Scientist: Two sequences to begin with, the target first.
Target, SnoaL-like domain-containing protein from Rhodobacter: MGKLDILRDWYDRVWIAGDLDAINDFFPQGTEATGIMPGLSLAPRDFAEFIPLMRSLVTDLRYEVLRHAEGDDWLWALLRFQGKTRRDHRPIDVSSQVAVRFTGDRFAEAYNMTDMITFFEQIGALPEQAMALCLMGEQLR
Starting antibody Fv, heavy chain (HC) and light chain (LC): VH: QVQLVESGGGLVKPGGSLRLSCVSSGFDFEFFKISWVRQAPGGGLEWVANIDLQGGKKYYVDSVKGRFTSSRDNTKNSLFLQLNSLRAEDTGIYYCTRIFLFGDNWGQGTLVTVSS VL: DVVLTQSPLSLPVILGQPASISCRSSQSLLDDDGSNQLNWFQQRPGQSPRRLIYKASKRDSGVPERFSGSGSGTDFTLEISRVEAEDVGIYYCMQDLDHTYTFGQGTKVEIK

This is the structural model for those sequences.
Amino acid sequence: MGKLDILRDWYDRVWIAGDLDAINDFFPQGTEATGIMPGLSLAPRDFAEFIPLMRSLVTDLRYEVLRHAEGDDWLWALLRFQGKTRRDHRPIDVSSQVAVRFTGDRFAEAYNMTDMITFFEQIGALPEQAMALCLMGEQLR
Amino acid sequence: QVQLVESGGGLVKPGGSLRLSCVSSGFDFEFFKISWVRQAPGGGLEWVANIDLQGGKKYYVDSVKGRFTSSRDNTKNSLFLQLNSLRAEDTGIYYCTRIFLFGDNWGQGTLVTVSS
Amino acid sequence: DVVLTQSPLSLPVILGQPASISCRSSQSLLDDDGSNQLNWFQQRPGQSPRRLIYKASKRDSGVPERFSGSGSGTDFTLEISRVEAEDVGIYYCMQDLDHTYTFGQGTKVEIK
């Protein structure tokens, strides 16, 4: 199974199907994902809480791999995540990048950059064009 | 707004039974582990029970095993704690709580008094 | 069974001065993933509890920077760098290593 196939299996089983028992098939002990929350790395037990939290905000979650590249033990992927807000069924459409180092068929090291500003605008937690407002000198309250 | 509301407490004699309820709003129970924690008058906190988000796994403090049963109805955002064979030492305020990676939410508690 | 022992049980403090609370566990709280599963809770008079610290040292959102947690394995500390009047209450450590939780006895903090 290639690196991209393993990454797809991770999203399909854990994020799409919500199978939290599958997390251990991908993460060995001591592995952390960074870049999701400022100052916070997510270990496997943290994903068991984080994934349901995110799925509580979204329905009809789906993804598309737009680009990918491999080198040595690493896979980089550019992804598009789509779905609907759970409460009022508005569209969600955000991009994400992930860089994963593998040991065999398992994740050894992971870095994630997801467009969370757009996500929070789409669920109504931030005003529209929050990034532009901040760049113009607004302090969002 | 996220809210947990407990109910069903009251005065009961030793050996009696009560059924506590917890209703959530502002989040869906089905995505979270929920706990029961109690506090005797003038006393400390004691964890009582956990029920996982997948519904099948339930855990209890040893002092209540065989007497208390937790359950959930995710379609009604409701959690239940059946208290049987109550003893004086079960007296206290019973909280339902969501304790998770990014924070915690607690109800106001419901008072259970076990007295002859 | 995991037992958490707090000391002191009563802690009179002076406004503006530091304060420190110890929690000792009968078993290691270090999880296989390298995290210490020890939490600190505050209960102000007449209120429900509120978590301050998780994973021994990480502050919850909205918790003032004057609160910090440290420790690993079996010995943990909560520190308040400069005590304020609103810090009066009872502080509990709590372990969540496995499927069952344990609270310490609590430490009552009050202003001298």
């Amino acid at each position: 199974m290639g690196k991209l196939d393993i990454l797809r299996d991770w999203y399909d089983r854990v994020w799409i199907a919500g199978d939290l028992d599958a997390i251990n098939d991908f993460f060995p002990q001591g592995t952390e994902a960074t870049g999701i929350m400022p100052g916070l790395s997510l270990a496997p037990r943290d994903f068991a809480e984080f994934i349901p939290l995110m799925r509580s905000l979204v329905t009809d979650l789906r993804y598309e791999v737009l680009r990918h590249a491999e080198g040595d033990d690493w896979l980089w992927a550019l992804l598009r995540f789509q779905g609907k807000t759970r409460r009022d069924h508005r569209p969600i459409d955000v991009s994400s990048q992930v860089a994963v180092r593998f040991t065999g068929d398992r994740f050894a090291e992971a870095y994630n950059m997801t467009d969370m500003i757009t996500f929070f605008e789409q669920i109504g937690a931030l005003p529209e064009q929050a990034m532009a407002l901040c760049l113009m000198g607004e302090q969002l309250r | 707004q996220v809210q947990l509301v407990e109910s069903g407490g009251g005065l009961v004699k030793p050996g009696g039974s009560l059924r506590l309820s917890c209703v959530s709003s502002g989040f869906d129970f089905e995505f979270f582990k929920i706990s029961w924690v109690r506090q005797a008058p003038g006393g400390g906190l004691e964890w009582v029970a956990n029920i996982d988000l997948q519904g099948g796994k339930k855990y209890y403090v040893d002092s209540v095993k065989g007497r208390f049963t937790s359950s959930r109805d995710n379609t009604k955002n409701s959690l239940f704690l059946q208290l049987n064979s109550l003893r004086a030492e079960d007296t206290g305020i019973y909280y339902c709580t969501r304790i998770f990676l990014f924070g915690d939410n607690w109800g106001q508690g419901t008072l259970v008094t076990v007295s002859s | 069974d995991v037992v958490l022992t707090q000391s002191p049980l009563s802690l009179p403090v002076i406004l503006g001065q530091p304060a420190s609370i110890s929690c000792r566990s009968s078993q290691s709280l270090l999880d296989d993933d390298g995290s210490n599963q020890l939490n600190w809770f505050q209960q102000r008079p007449g209120q429900s509890p509120r978590r301050l610290i998780y994973k021994a040292s990480k502050r919850d959102s909205g918790v003032p920077e004057r609160f910090s947690g440290s420790g690993s394995g079996t010995d943990f500390t909560l520190e308040i760098s400069r005590v304020e009047a609103e810090d009066v209450g009872i502080y509990y450590c709590m372990q969540d290593l496995d499927h069952t939780y344990t609270f310490g006895q609590g430490t009552k903090v009050e202003i001298k």

Scientist: Where does the antibody sit?

Colleague: On a patch built from helices and loops. It mixes greasy residues (L20, M37, L40, F50, P52, L53) with acids (D21, D46, E49) and arginines (R45, R55, R86). HC F31, F32, L53, F100, L101 and F102 cover much of the greasy part, while LC D31, D32, D33, Q37, K55 and L97 lie along the rest, several of them around R45. Binder residues always carry HC or LC here, counted straight along each chain; residues without a label are the target's. Structures and effects alike are computed, not measured: each effect I report rests on how a structure prediction model scores the interface.

Scientist: Step one is HC F31->T/LC D31->Y. HC F31, in CDR-H1, packs against P52, R55, S56 and R86. LC D31, in CDR-L1, makes a salt bridge with R45. What happens?

Colleague: The pair is predicted to bind more weakly, so the parent sequence stays as it is. HC T31 keeps only P52, and LC Y31 still lies against R45 but without the salt bridge. Threonine is smaller and tyrosine has no negative charge, which probably contributes, though the two changes can't be separated.

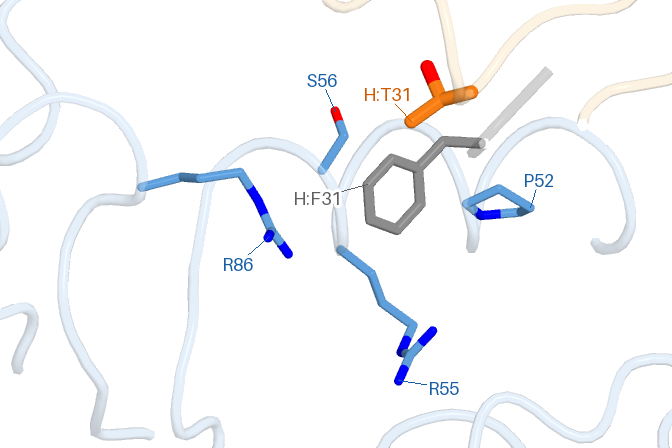
HC F31->T beside target residues P52, R55, S56 and R86, with the old side chain in gray, the new one in orange and the target in blue. Here and below, any dashes link polar atoms that lie close in one sampled model; some don't hold up in repeat predictions, and the text doesn't count them.

Scientist: Step two is HC F102->M, in CDR-H3. The phenylalanine sits among M37, L40, F50 and L53. Can a flexible greasy chain replace the ring?

Colleague: The modelled interaction is essentially unchanged, and the parent sequence is kept. HC M102 still touches M37 and L53, while neighbouring HC L101 picks up F50. Methionine is also large and greasy, which may be why it is tolerated.

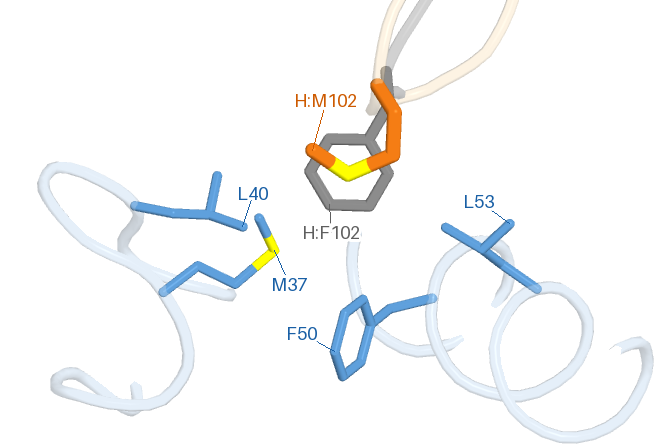
HC F102->M with target residues M37, L40, F50 and L53.

Scientist: Step three is HC F100->Y/LC K55->T. HC F100, in CDR-H3, rests on L53; LC K55, in CDR-L2, forms a salt bridge with D46.

Colleague: It ranks far lower, and the parent sequence carries on. The model no longer places either new residue confidently against the target. Threonine has no charge to offer D46, a likely part of the loss, but the step doesn't show how much belongs to the tyrosine.

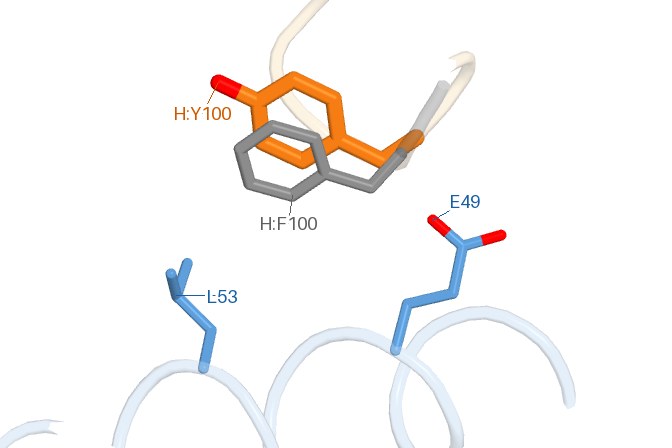
HC F100->Y with target residues E49 and L53.

Scientist: Step four is LC Q37->S/LC L97->W. LC Q37, in CDR-L1, hydrogen-bonds to R45 and packs on it. LC L97, in CDR-L3, reaches R45 through its backbone.

Colleague: Together they leave predicted binding about level, so neither is adopted. LC S37 keeps a hydrogen bond to R45 but loses the packing, and LC W97 keeps the backbone hydrogen bond. That bond doesn't come from the side chain, which may be why so large a swap matters little.

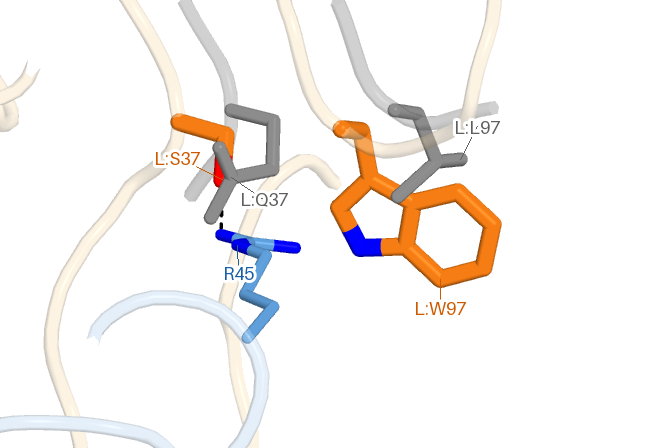
LC Q37->S/LC L97->W with target residue R45.

Scientist: Step five is HC F102->N/LC D32->E. HC F102 still packs on M37, L40, F50 and L53, and LC D32, in CDR-L1, sits against Q29.

Colleague: A large predicted loss, and the parent sequence stands. Neither new residue has a dependable position at the target. Asparagine is polar and smaller, so it probably suits that greasy pocket poorly. The glutamate's share is unknown.

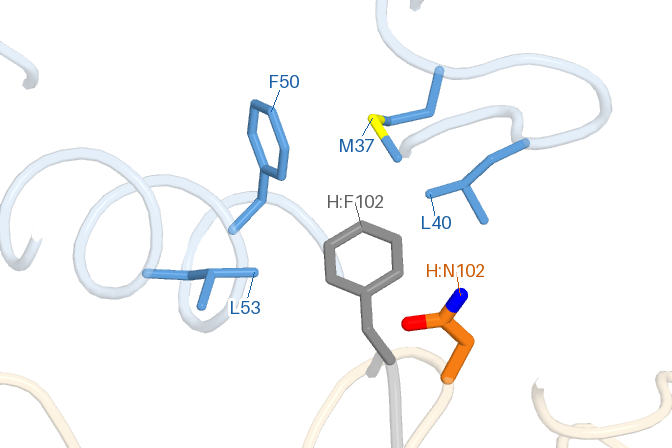
HC F102->N with target residues M37, L40, F50 and L53.

Scientist: Step six is HC F31->L/HC L101->T. HC F31 covers P52, R55, S56 and R86. HC L101, in CDR-H3, packs on D46 and E49 and makes a backbone hydrogen bond to E49.

Colleague: This pair is predicted to impair binding severely, so it is dropped. The model is unsure where both residues go, and their contacts can't be relied on. Each new side chain is smaller than the one it replaces, a plausible factor, but the step can't divide the blame.

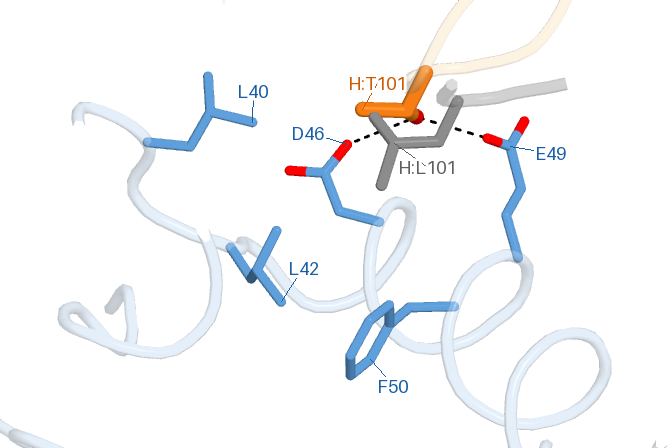
HC L101->T with target residues L40, L42, D46, E49 and F50.

Scientist: Step seven is HC F32->L, also in CDR-H1, where the phenylalanine lies on L53 and S56.

Colleague: Predicted binding barely moves, and the parent sequence is retained. HC L32 has no lasting contact of its own, and HC L53 and L101 each lose one, to L20 and E49. HC F27 now reaches L53, which perhaps makes up for some of this.

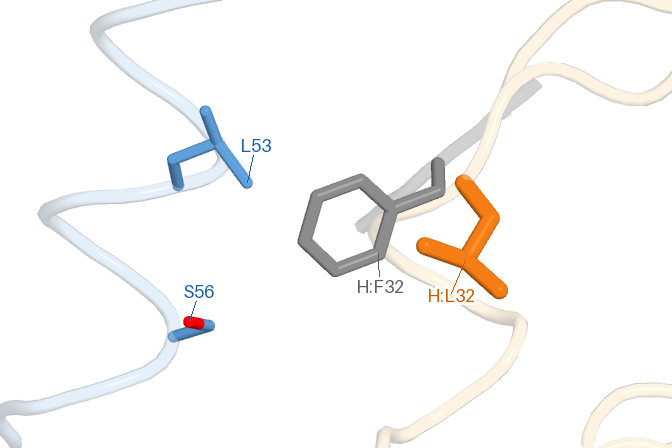
HC F32->L with target residues L53 and S56.

Scientist: Step eight is HC L53->I/LC Q37->R. HC L53, in CDR-H2, touches L20 and P52; LC Q37 has its hydrogen bond and packing on R45.

Colleague: The pair is predicted to bind more tightly, and both changes enter the parent sequence. The contacts don't explain the gain: HC I53 keeps P52 but gives up L20, and LC R37 packs on R45 despite the matching positive charge. Nor can we say which change helps.

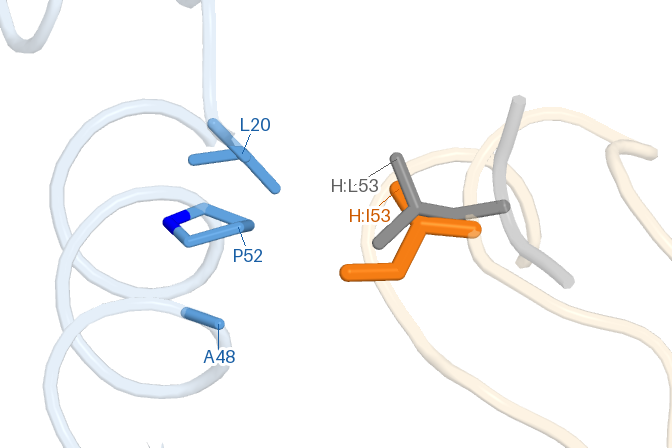
HC L53->I with target residues L20, A48 and P52.

Scientist: From that new parent sequence, step nine is HC F100->H. The phenylalanine packs on L53.

Colleague: It ranks higher, and histidine is carried forward. HC H100 still packs on L53, now also on E49, and its side chain hydrogen-bonds to the backbone of E49. Histidine is a polar ring, so it can pack and hydrogen-bond at once, which likely accounts for the gain.

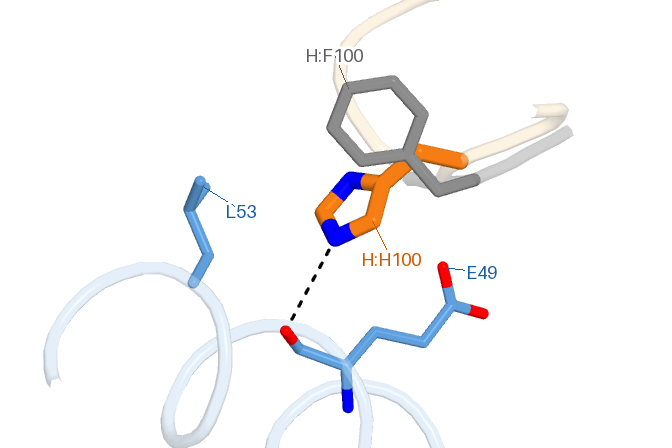
HC F100->H with target residues E49 and L53.

Scientist: Step ten is HC F31->Y. The phenylalanine has P52, R55, S56 and R86 around it, and tyrosine only adds a hydroxyl.

Colleague: Even so, the modelled interaction gets weaker, and phenylalanine stays. HC Y31 gains a hydrogen bond to R86 and keeps R55, S56 and R86, but loses P52. Perhaps the added polar group costs more than its bond returns.

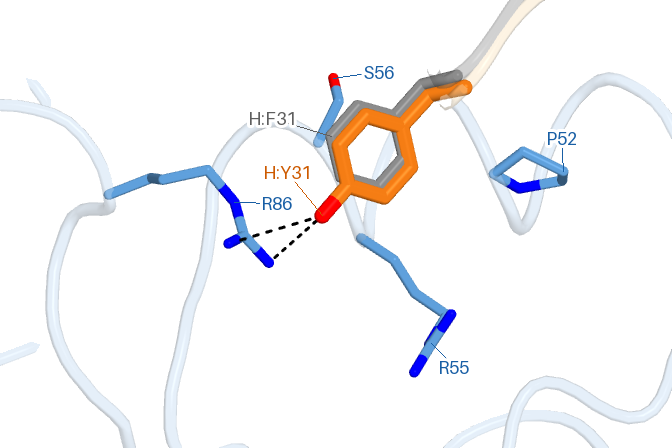
HC F31->Y with target residues P52, R55, S56 and R86.

Scientist: Step eleven is HC L101->I/LC L97->M. HC L101 now packs on D46, with its backbone hydrogen bond to E49; LC L97 has its backbone bond to R45.

Colleague: Binding is predicted to be impaired, so the parent sequence holds. Both backbone bonds survive, and HC I101 even adds packing on E49. The contacts offer no explanation.

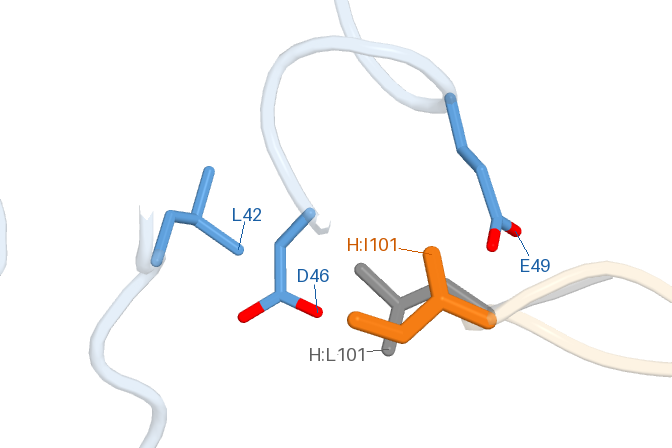
HC L101->I with target residues L42, D46 and E49.

Scientist: Step twelve is HC L101->N/LC Y54->L. HC L101 has the same contacts as before, and LC Y54, a framework residue, only grazes L40.

Colleague: A steep predicted drop, and neither change is kept. HC N101 hydrogen-bonds to D46, packs on E49 and keeps the backbone bond, while LC L54 has no lasting contact. Swapping a greasy side chain for a polar one may hurt more than the new bond helps, but the two changes came together.

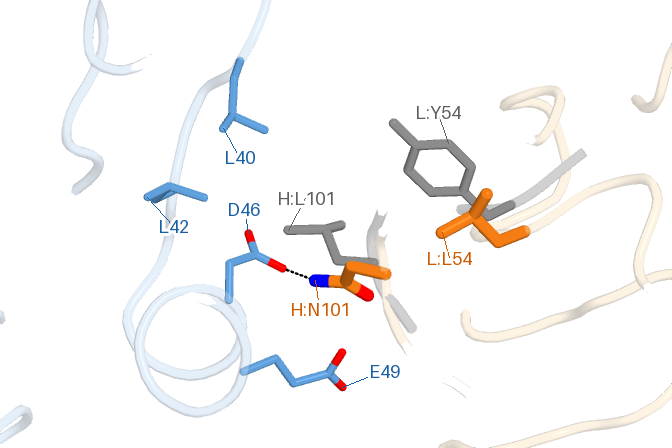
HC L101->N/LC Y54->L with target residues L40, L42, D46 and E49.

Scientist: Step thirteen is LC D96->W, in CDR-L3. The aspartate's backbone hydrogen-bonds to R45.

Colleague: It is predicted to bind more weakly, so aspartate remains. That is surprising on contacts alone: LC W96 keeps the bond and packs on R45, LC R37 gains a salt bridge with D46, and LC D98 gains a backbone bond to R45. One possibility is that removing a negative charge near R45 costs something.

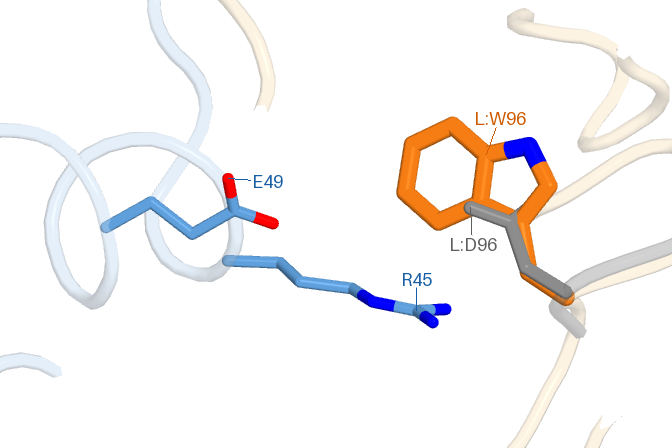
LC D96->W with target residues R45 and E49.

Scientist: Step fourteen is HC F29->I/HC G55->K, in CDR-H1 and CDR-H2. Neither original residue has a steady contact with the target.

Colleague: This pair brings a predicted gain, and both changes join the parent sequence. HC K55 forms a salt bridge with D21, and HC Q54 now packs on L20; HC I29 still touches nothing. Lysine's positive charge suits an aspartate, so it is the likelier contributor, though the step doesn't isolate it.

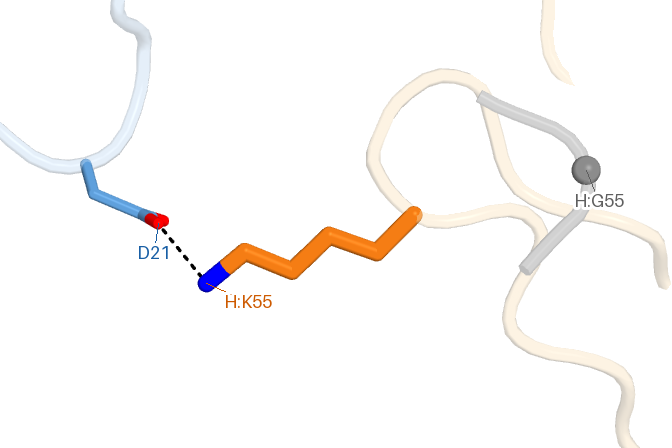
HC G55->K with target residue D21, the old binder laid onto the new pose.

Scientist: With those in place, step fifteen is HC L101->W. Leucine packs on D46 and has its backbone bond to E49.

Colleague: Predicted binding falls sharply, and leucine stays. HC W101 keeps both contacts and adds L40 and L42, so more contact doesn't mean a better rank here. Tryptophan is much bulkier, and fitting it in may carry a cost.

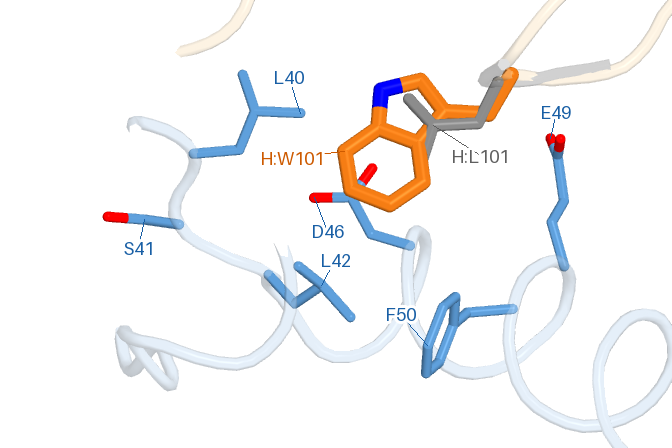
HC L101->W with target residues L40, S41, L42, D46, E49 and F50.

Scientist: Step sixteen is HC F31->Y/HC L101->E. The phenylalanine holds P52, R55, S56 and R86; the leucine has D46 and E49 as before.

Colleague: The modelled interaction becomes far weaker, and the parent sequence is unchanged. HC Y31 keeps all four neighbours and adds a hydrogen bond to R86. HC E101 keeps its backbone bond but puts a negative charge near D46, a probable source of repulsion.

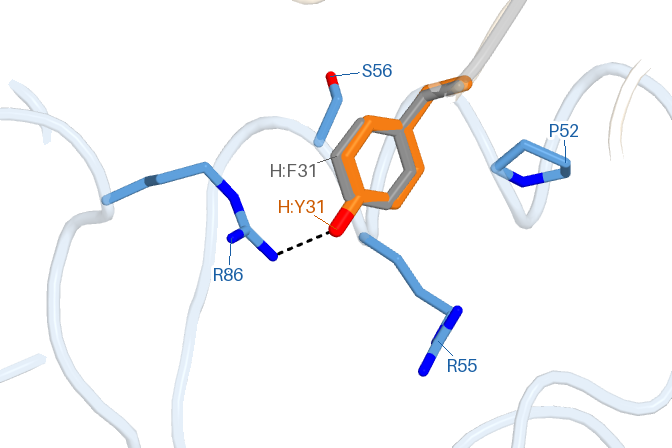
HC F31->Y with target residues P52, R55, S56 and R86.

Scientist: Step seventeen is HC F31->L, this time alone, with the same four neighbours at stake.

Colleague: It ranks far lower, and phenylalanine is kept. HC L31 holds on to S56 only, although HC L101 gains packing on E49. Leucine is smaller and has no ring, which probably leaves much of this surface uncovered.

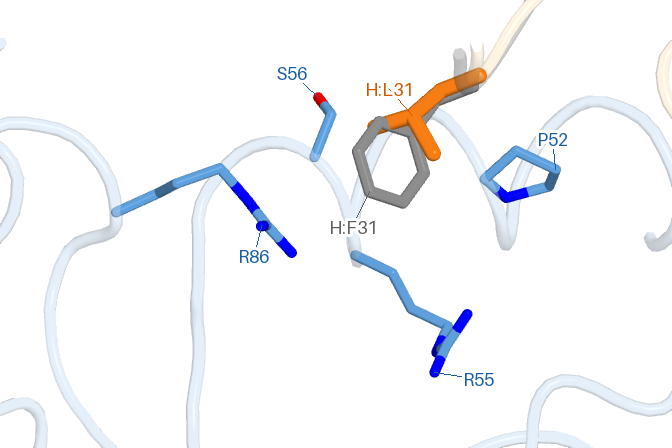
HC F31->L with target residues P52, R55, S56 and R86.

Scientist: So where does the parent sequence end up?

Colleague: The best design is the one from step fourteen. It carries HC F29->I, L53->I, G55->K and F100->H, plus LC Q37->R, and is predicted to bind far more tightly than the start.
Best design, heavy and light chains: VH: QVQLVESGGGLVKPGGSLRLSCVSSGFDIEFFKISWVRQAPGGGLEWVANIDIQKGKKYYVDSVKGRFTSSRDNTKNSLFLQLNSLRAEDTGIYYCTRIHLFGDNWGQGTLVTVSS VL: DVVLTQSPLSLPVILGQPASISCRSSQSLLDDDGSNRLNWFQQRPGQSPRRLIYKASKRDSGVPERFSGSGSGTDFTLEISRVEAEDVGIYYCMQDLDHTYTFGQGTKVEIK

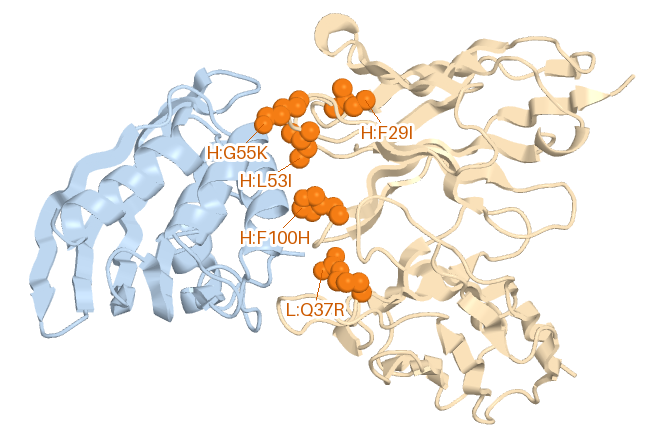
The whole final complex, target in pale blue and binder in pale orange, with the side chains that differ from the start as orange spheres.

Scientist: What does this target want from a binder?

Colleague: The predictions favor phenylalanine at HC 31, over P52, R55, S56 and R86. Threonine, leucine and tyrosine all rank lower there, two of them when tested alone. HC 101 favors leucine: tryptophan fails alone, and threonine, isoleucine, asparagine and glutamate all fail in pairs. HC 102 wants a large greasy side chain, phenylalanine or methionine; asparagine looks poor, though it was tested alongside another change. HC 100 favors histidine, which both packs and hydrogen-bonds at E49, while HC 32 accepts leucine as readily as phenylalanine.

For charge, a lysine at HC 55 facing D21 looks useful, and keeping LC K55 near D46 and LC D31 near R45 seems prudent, though all three rest on paired changes. LC D96 is better left alone. HC I53 and LC R37 are worth keeping together, since their gain is shared and unexplained. What to avoid is shrinking HC F31, placing a negative charge beside D46, or trusting added contacts by themselves: several changes gain them and still rank lower.